# Designing a nanobody against a Eucalyptus plastocyanin-like protein

The target is a plastocyanin-like domain-containing protein from Eucalyptus grandis.

Target sequence: MGFAEPRWVRFSWDVEKMVDPKHVQFIVINGDRTAPTIRAQRGDIIVVQVRDGLGEDLVIVWQGVEKCKGADQPNPAGQVVTHYCLVAKQAGVFSYQAQSKLQRDAGLQGSIVVL

Starting nanobody, numbered sequentially along the chain: QVQLVEYGGGSVQAGGYLRLSCVASGSTFNILIMGWYRQAPGKERELVASIVRPTMTYYADSVKGRFTISRDNAKNTVYLQMNSLKPEDTAVYYCAAQLEDDEQGIYWGQGTQVTVSS

Folding the sequences together gives this model.
């Protein structure tokens, strides 16, 4: 055990589309155009609850961070809420992004900082 | 509010097995995370296993392959099947839960003693 006692660190995201006055669609998370930075400590279990308010498929790819066992299973049919479970094993700066390029370009991408 | 009650603790010889259960009551529909922590005398409480809705799991390295966490949503109950028990598994085991709508804290049970003799 080379790190602090693991804890559950959670985030609840409401993902929605917005249109600015110049006709550009962009994505907000909890009302913010700037995607949140996930901050955790080495050893944390990170749980991200994502409510898909886009009206389209939404898959987030977590780069460089280990997923909990079973995290690749699809949500039950008819649910607009996806839970992601990650293990912050290594300190560093990692990223997350929408699998869809259009959603990434609309702002659904950000950082994971593990101290 | 959620109340957690652990069952199934006891004494066994090394190599034995036990199955712990934790029954949740109260506002249980919104439980997102349940898990088991343990604390041996004079040591810090450590996470043993977690289960996150729908069925994502995590195990501490010291128990991986020996312990299995599972959940029965109809009964609001989480289980810890503990196989191939070792004296170093001796501890008070605590059930813990975190609600979807209560990001501030973890609810704890009162604990159940597990004693593994050599």
């Amino acid at each position: 055990m080379g790190f602090a006692e693991p804890r559950w660190v959670r985030f609840s995201w409401d993902v929605e589309k917005m249109v600015d006055p110049k006709h550009v669609q962009f994505i907000v998370i909890n009302g913010d155009r700037t995607a949140p930075t996930i901050r955790a400590q080495r050893g944390d279990i990170i749980v991200v609850q994502v409510r898909d308010g886009l009206g389209e498929d939404l898959v987030i790819v977590w780069q460089g961070v280990e997923k909990c066992k079973g995290a690749d299973q699809p949500n039950p049919a008819g649910q607009v809420v996806t839970h992601y479970c990650l293990v912050a094993k290594q300190a560093g700066v990692f990223s997350y992004q929408a699998q869809s390029k259009l959603q990434r370009d609309a702002g659904l991408q950000g950082s994971i900082v593990v101290l | 509010q959620v109340q957690l009650v652990e069952y199934g603790g006891g004494s066994v010889q090394a190599g034995g097995y036990l199955r712990l259960s934790c029954v949740a009551s109260g506002s249980t529909f919104n439980i997102l995370i349940m898990g088991w922590y343990r604390q041996a005398p004079g040591k810090e409480r450590e996470l043993v296993a977690s289960i996150v809705r729908p069925t994502m799991t995590y195990y501490a390295d010291s128990v991986k392959g020996r312990f299995t966490i599972s959940r029965d949503n109809a009964k609001n109950t989480v289980y810890l099947q503990m196989n191939s028990l070792k004296p170093e598994d001796t501890a008070v085991y605590y059930c813990a839960a975190q609600l979807e709508d209560d990001e501030q804290g973890i609810y704890w049970g009162q604990g159940t003693q597990v004693t593994v003799s050599s």

All structures and binding effects described here are predicted by computation rather than measured in a laboratory.

## Variant 1

The starting nanobody is the first parent sequence, meaning the best design so far. Its CDR2 Tyr58 rests on target Ile45 and Val87. In CDR3, Gln98 touches target Trp8 and Arg10, while Glu103 and the backbone of Leu99 also engage that arginine. Is binding lost with p.Tyr58Asn, p.Gln98Trp, p.Leu99Ala and p.Glu103Tyr?

Yes, predicted binding declines sharply, and no reliable docking emerges. The new aromatic rings may crowd target Arg10, but no replacement can be blamed individually.

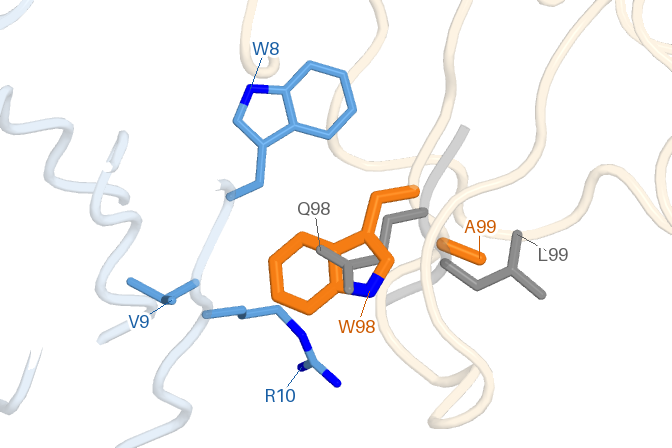
Binder p.Gln98Trp and p.Leu99Ala near target Trp8, Val9 and Arg10, with old side chains gray, new ones orange and target residues blue. These views use one predicted model apiece and draw its polar contacts as dashes; a bond that most other predictions lack is treated as absent in the text.

## Variant 2

Binder Ser50, in CDR2, touches and hydrogen-bonds to target Trp8, while binder Tyr58 covers target Ile45 and Val87. If the parent sequence acquires p.Ser50Asp and p.Tyr58Phe, which direction would binding move?

Steeply downward, most likely, with no dependable complex modelled. Phenylalanine keeps the ring, so burying aspartate's charge beside the tryptophan is the likelier problem.

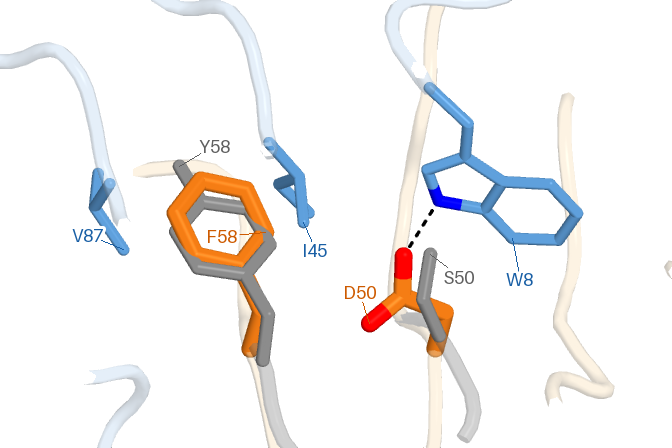
Binder p.Tyr58Phe and p.Ser50Asp with target Trp8, Ile45 and Val87.

## Variant 3

In the binder's CDR3, Asp102 grazes target Arg10 and Glu103 lies against it. Would you expect p.Asp102Trp and p.Glu103Thr to help this binder engage the target?

No, they are predicted to hinder engagement. The new tryptophan spreads over target Trp8, Val9 and Arg10, but the threonine finds no lasting partner, and binder Ile33 leaves target Val47. Removing negative charge near the arginine may outweigh the added surface.

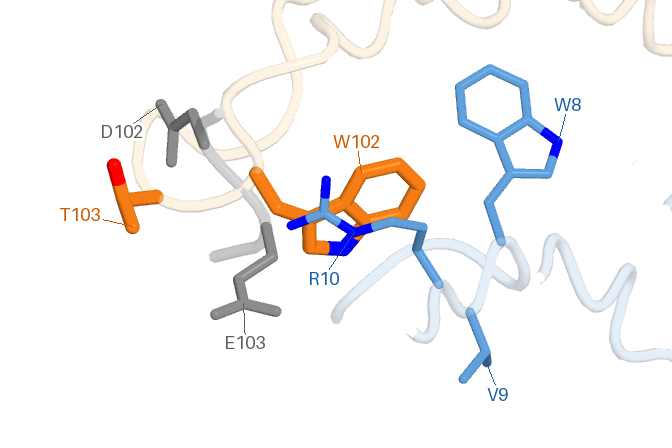
Binder p.Asp102Trp and p.Glu103Thr with target Trp8, Val9 and Arg10.

## Variant 4

Binder Met56, in CDR2, nestles against target Ala71, His83 and Cys85, and the backbone of binder Leu99 bonds to target Arg10. If we make p.Met56His and p.Leu99Trp, do we lose affinity?

Yes, predicted affinity falls steeply, and the binder's placement becomes uncertain. A rigid, polar histidine may fit poorly where flexible methionine lay, though the bulky tryptophan could also be responsible.

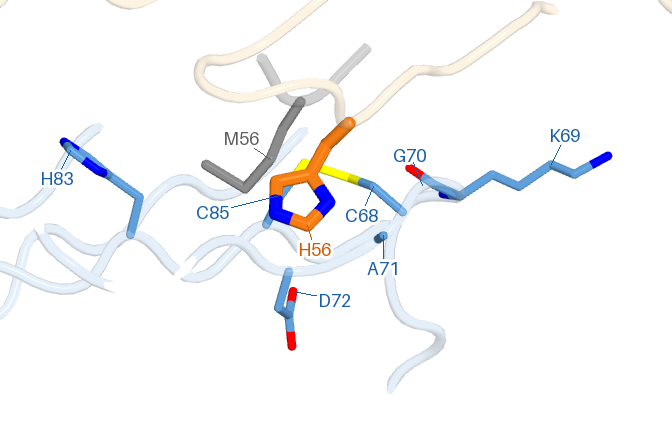
Binder p.Met56His with target residues 68 to 72, His83 and Cys85.

## Variant 5

Binder Ser50 hydrogen-bonds to target Trp8, and Thr55, also in CDR2, only brushes target Lys69. What happens to binding when the binder carries p.Ser50Asn and p.Thr55Asp?

Binding probably deteriorates severely, and no convincing complex forms. Asparagine is uncharged, so size may matter at binder position 50, although the accompanying aspartate clouds that inference.

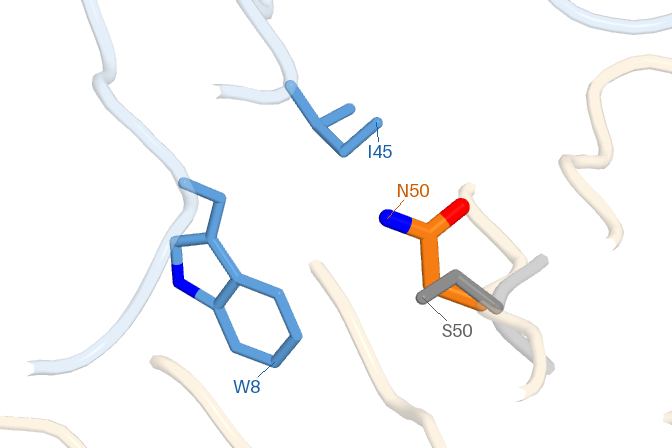
Binder p.Ser50Asn with target Trp8 and Ile45.

## Variant 6

In the binder's CDR1, Leu32 touches target Arg10 and His83, and Ile33 touches target Trp8 and Val47. In CDR2, Ser50 bonds to target Trp8, and Thr57 pairs backbone to backbone with target Lys69. Is binding lost with p.Leu32Tyr, p.Ile33Thr, p.Ser50Tyr and p.Thr57Asp?

Yes, modelled binding declines drastically, leaving no trustworthy arrangement. Tyrosine may overfill the serine's space while threonine reduces hydrophobic cover, but these effects cannot be separated.

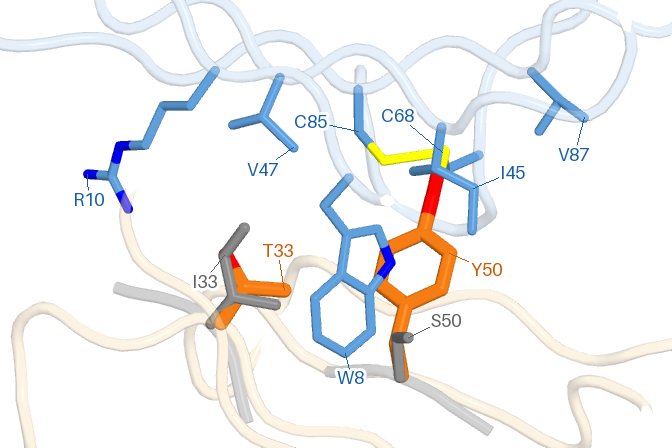
Binder p.Ser50Tyr and p.Ile33Thr amid target residues including Trp8, Arg10, Ile45 and Val47.

## Variant 7

Binder Pro54, in CDR2, has no persistent contact with the target. If the parent sequence acquires p.Pro54Asn, which direction would binding move?

Upward, most likely, and this variant becomes the parent sequence. The asparagine makes no steady contact either, but its neighbors do. Binder Arg53 gains a salt bridge to target Asp72 and leans on target His83, while binder Thr55 hydrogen-bonds to the backbone of target Ala71. Removing proline's constraint plausibly lets the loop settle closer.

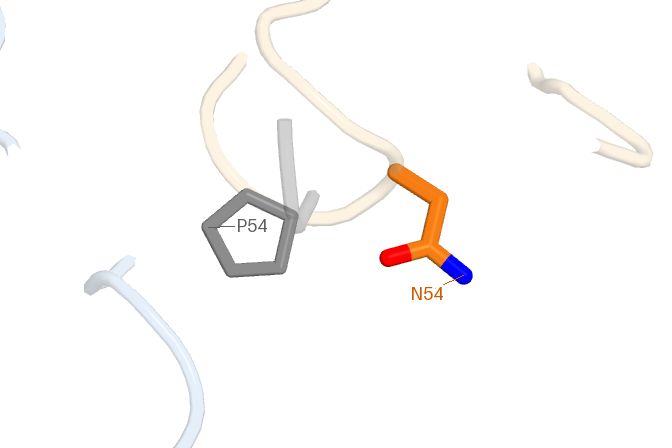
Binder p.Pro54Asn, with the earlier binder overlaid on the variant's pose and no target residue near enough to draw.

## Variant 8

Binder Tyr58 sits on target Ile45 and Val87, while binder Leu99 holds target Arg10 through its backbone. Would you expect p.Tyr58His and p.Leu99Lys to help this binder engage the target?

Yes, they should help, according to the prediction, and both enter the parent sequence. Histidine covers the same hydrophobic patch, and lysine keeps the backbone bond, which requires no particular side chain. Binder Ser50 loses its packing on target Trp8. These contacts do not explain the gain.

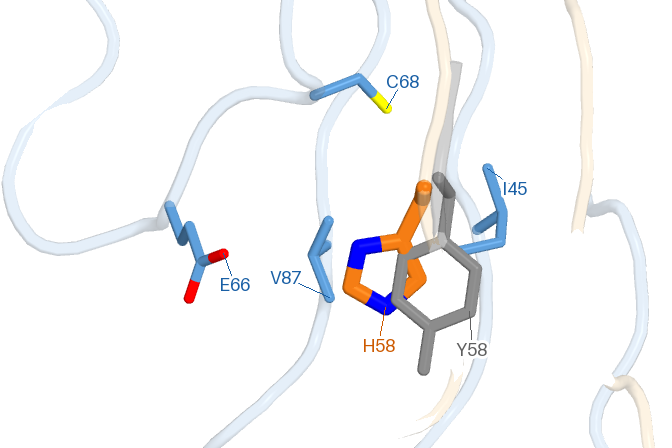
Binder p.Tyr58His with target Ile45, Glu66, Cys68 and Val87.

## Variant 9

Binder Met56 now touches target Ala71, Asp72, His83 and Cys85, and binder Thr57 pairs with the backbone of target Lys69. If we make p.Met56Phe and p.Thr57Gln, do we lose affinity?

Yes, computed affinity falls. Glutamine preserves the pairing, and phenylalanine additionally reaches target Cys68, Gly70 and Tyr84. However, binder Thr55 loses its bond to target Ala71, binder Arg53 its packing on target Asp72, and binder Glu103 its packing on target Arg10. The ring may disturb its neighbors' fit.

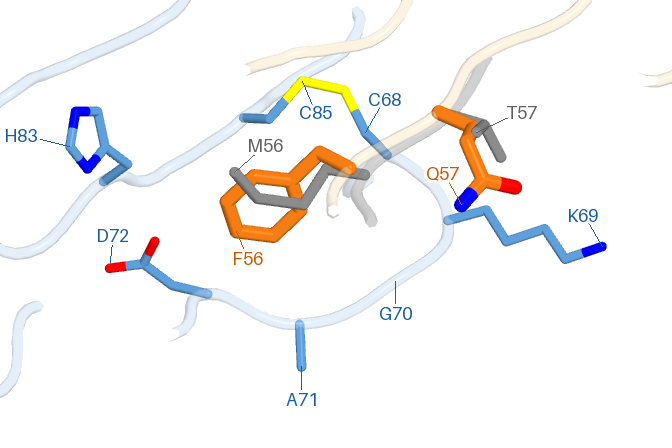
Binder p.Met56Phe and p.Thr57Gln with target residues 68 to 72, His83 and Cys85.

## Variant 10

Binder Leu32 contacts target Arg10 and His83, and binder Ile33 contacts target Trp8 and Val47. In CDR3, Ala97 skims that tryptophan and Ile106 rests on it. What happens to binding when the binder carries p.Leu32Val, p.Ile33Ser, p.Ala97Glu and p.Ile106Leu?

Binding probably deteriorates greatly. Valine loses steady contact and serine reaches only target Trp8, while glutamate and leucine behave like their predecessors. CDR3 also loses hydrogen bonds to target Arg10, Ser12 and Gln49. Shrinking the hydrophobic CDR1 side chains may loosen this whole region.

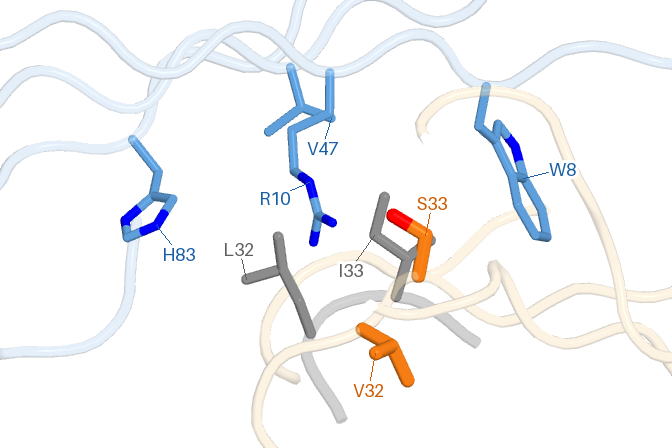
Binder p.Ile33Ser and p.Leu32Val with target Trp8, Arg10, Val47 and His83.

## Variant 11

Binder Ala96, at the base of CDR3, abuts target Trp8. Binder Glu103 touches target Arg10 and hydrogen-bonds to target Ser12. Is binding lost with p.Ala96Val and p.Glu103Asp?

Yes, predicted binding declines heavily. Aspartate keeps the charge but neither contact, suggesting that reach matters. Valine still meets target Trp8, yet its bulk may shift the ring, which loses its bond to binder Ser50 and its contact with framework Leu47.

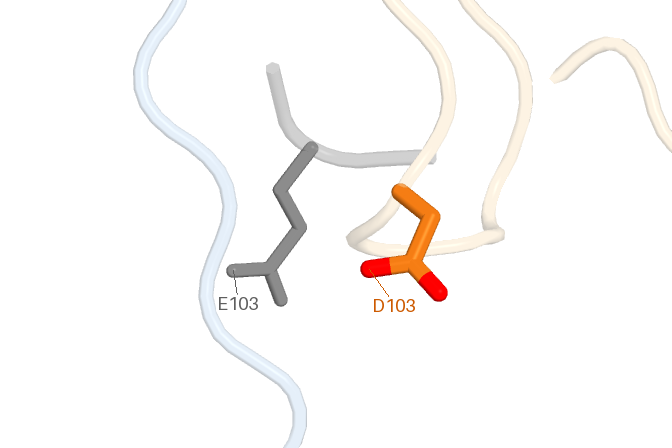
Binder p.Glu103Asp, with the earlier binder overlaid on the variant's pose and no target residue near enough to draw.

## Variant 12

Binder Met34, in CDR1, and Ala97 lie at the fringe of target Trp8, while binder Ile106 presses against it. Binder Asp102 grazes target Arg10. If the parent sequence acquires p.Met34Ser, p.Ala97Thr, p.Asp102Pro and p.Ile106Thr, which direction would binding move?

Upward, most likely, and all four are carried forward. The serine and both threonines only brush target Trp8. Pro102 and Ile33 of the binder now lie against target Arg10, as its Leu32, Gln98 and Glu103 stop packing there, and binder Arg53 gains a hydrogen bond to target His83. Proline may stiffen CDR3 usefully, but its contribution is not isolated.

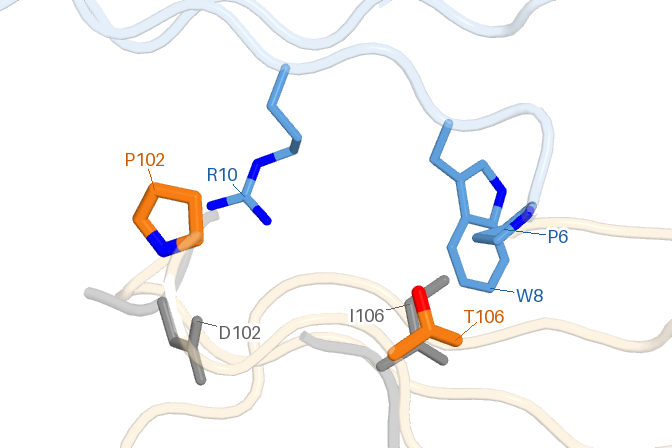
Binder p.Ile106Thr and p.Asp102Pro with target Pro6, Trp8 and Arg10.

## Variant 13

Binder Thr55 hydrogen-bonds to the backbone of target Ala71 and touches target Gln73. Would you expect p.Thr55Leu to help this binder engage the target?

No, it is predicted to hinder engagement. Leucine still touches target Gln73 but has no hydroxyl to bond with. Target Asp72 also loses its salt bridge to binder Arg53 and its contact with binder Met56, suggesting that threonine steadies this part of the loop.

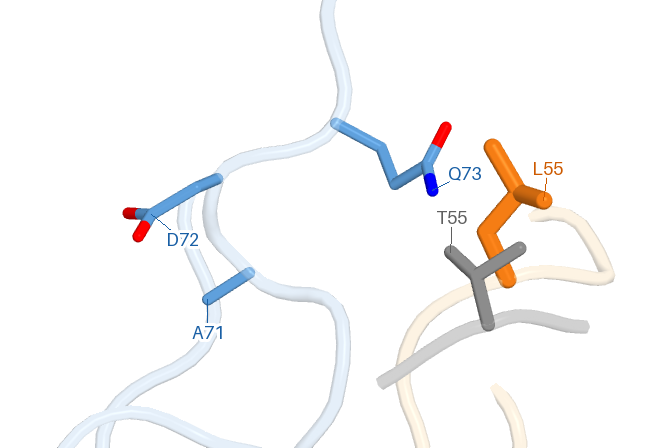
Binder p.Thr55Leu with target Ala71, Asp72 and Gln73.

## Variant 14

Binder Ile33 lies against target Trp8, Arg10 and Val47. If we make p.Ile33Leu, do we lose affinity?

No, predicted affinity is roughly kept, and the parent sequence stays unchanged. Leucine retains only target Trp8, while binder Leu32 returns to target Arg10. A similarly sized hydrophobic residue apparently suffices, perhaps because its neighbor compensates.

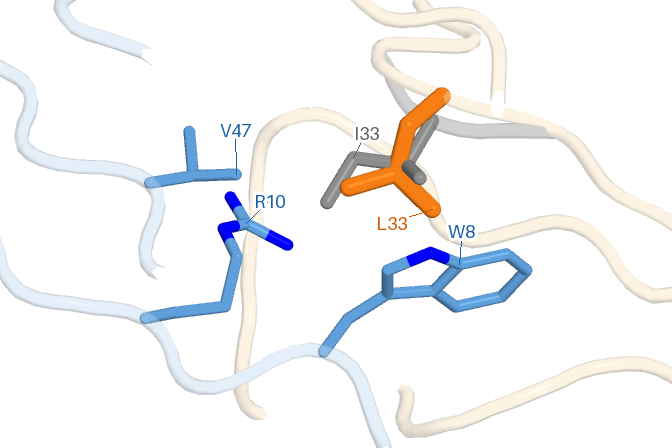
Binder p.Ile33Leu with target Trp8, Arg10 and Val47.

## Variant 15

Binder Gly35, in CDR1, lightly touches target Trp8, and binder Ala96 sits against it. What happens to binding when the binder carries p.Gly35Leu and p.Ala96Tyr?

Binding probably deteriorates badly, with no credible docking. The small original residues seem to leave a hollow for the target's tryptophan, which larger ones would fill.

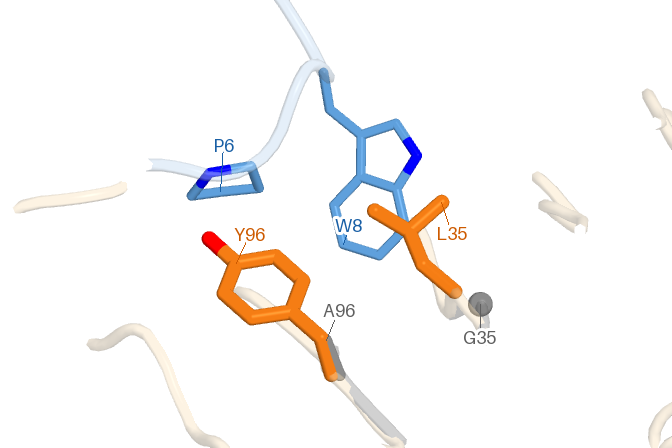
Binder p.Ala96Tyr and p.Gly35Leu near target Pro6 and Trp8, with the variant overlaid on the earlier design's pose.

## Variant 16

Binder Ile33 touches target Trp8, Arg10 and Val47, and binder Ser50 bonds to that tryptophan. Binder Thr57 pairs with target Lys69, and binder Pro102 rests on target Arg10. Is binding lost with p.Ile33Trp, p.Ser50Leu, p.Thr57Gln and p.Pro102Asp?

Yes, computed binding declines sharply, and no well-defined complex emerges. Glutamine and aspartate have each appeared at these positions in docked designs, so crowding around target Trp8 is the likelier cause.

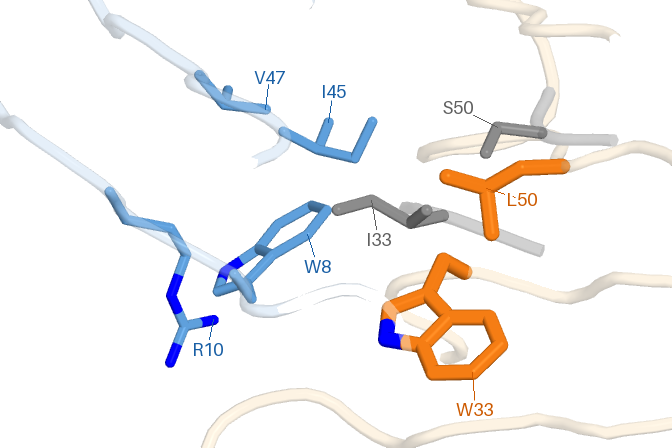
Binder p.Ile33Trp and p.Ser50Leu with target Trp8, Arg10, Ile45 and Val47.

## What the predictions favor

Variant 12 is the best design overall, with a confidently modelled interface and much better predicted binding than the start. It carries p.Met34Ser, p.Pro54Asn, p.Tyr58His, p.Ala97Thr, p.Leu99Lys, p.Asp102Pro and p.Ile106Thr.

Final sequence: QVQLVEYGGGSVQAGGYLRLSCVASGSTFNILISGWYRQAPGKERELVASIVRNTMTHYADSVKGRFTISRDNAKNTVYLQMNSLKPEDTAVYYCATQKEDPEQGTYWGQGTQVTVSS

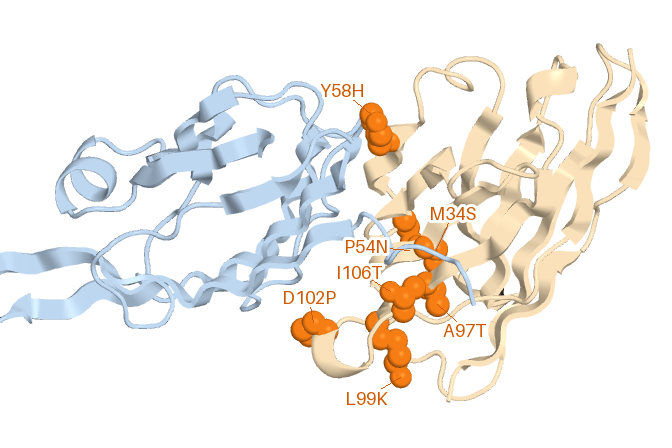
The final complex, with the target pale blue, the binder pale orange and side chains that differ from the start as orange spheres.

The predictions favor a roomy pocket for target Trp8, with small Gly35, Ser50 and Ala96 on the binder, lined by framework Tyr37 and Leu47 and a medium hydrophobic residue at position 33. Target Arg10 is held by binder Gln98, Pro102 and the backbones of Lys99 and Glu100. Glutamate is worth keeping at binder position 103, since every variant replacing it fares worse.

In the binder's CDR2, the models favor Arg53 pairing with target Asp72, asparagine over proline at 54, a hydroxyl at 55 and flexible methionine at 56. The backbone of binder position 57 pairs with target Lys69, and a ring at 58 covers target Ile45 and Val87.

The predictions argue against crowding target Trp8, shrinking binder positions 32 and 33 together, or trading CDR2's polar bonds for hydrophobic bulk. Most of this evidence comes from combined replacements, so it is firmest at binder positions 33, 54 and 55, which are also changed alone.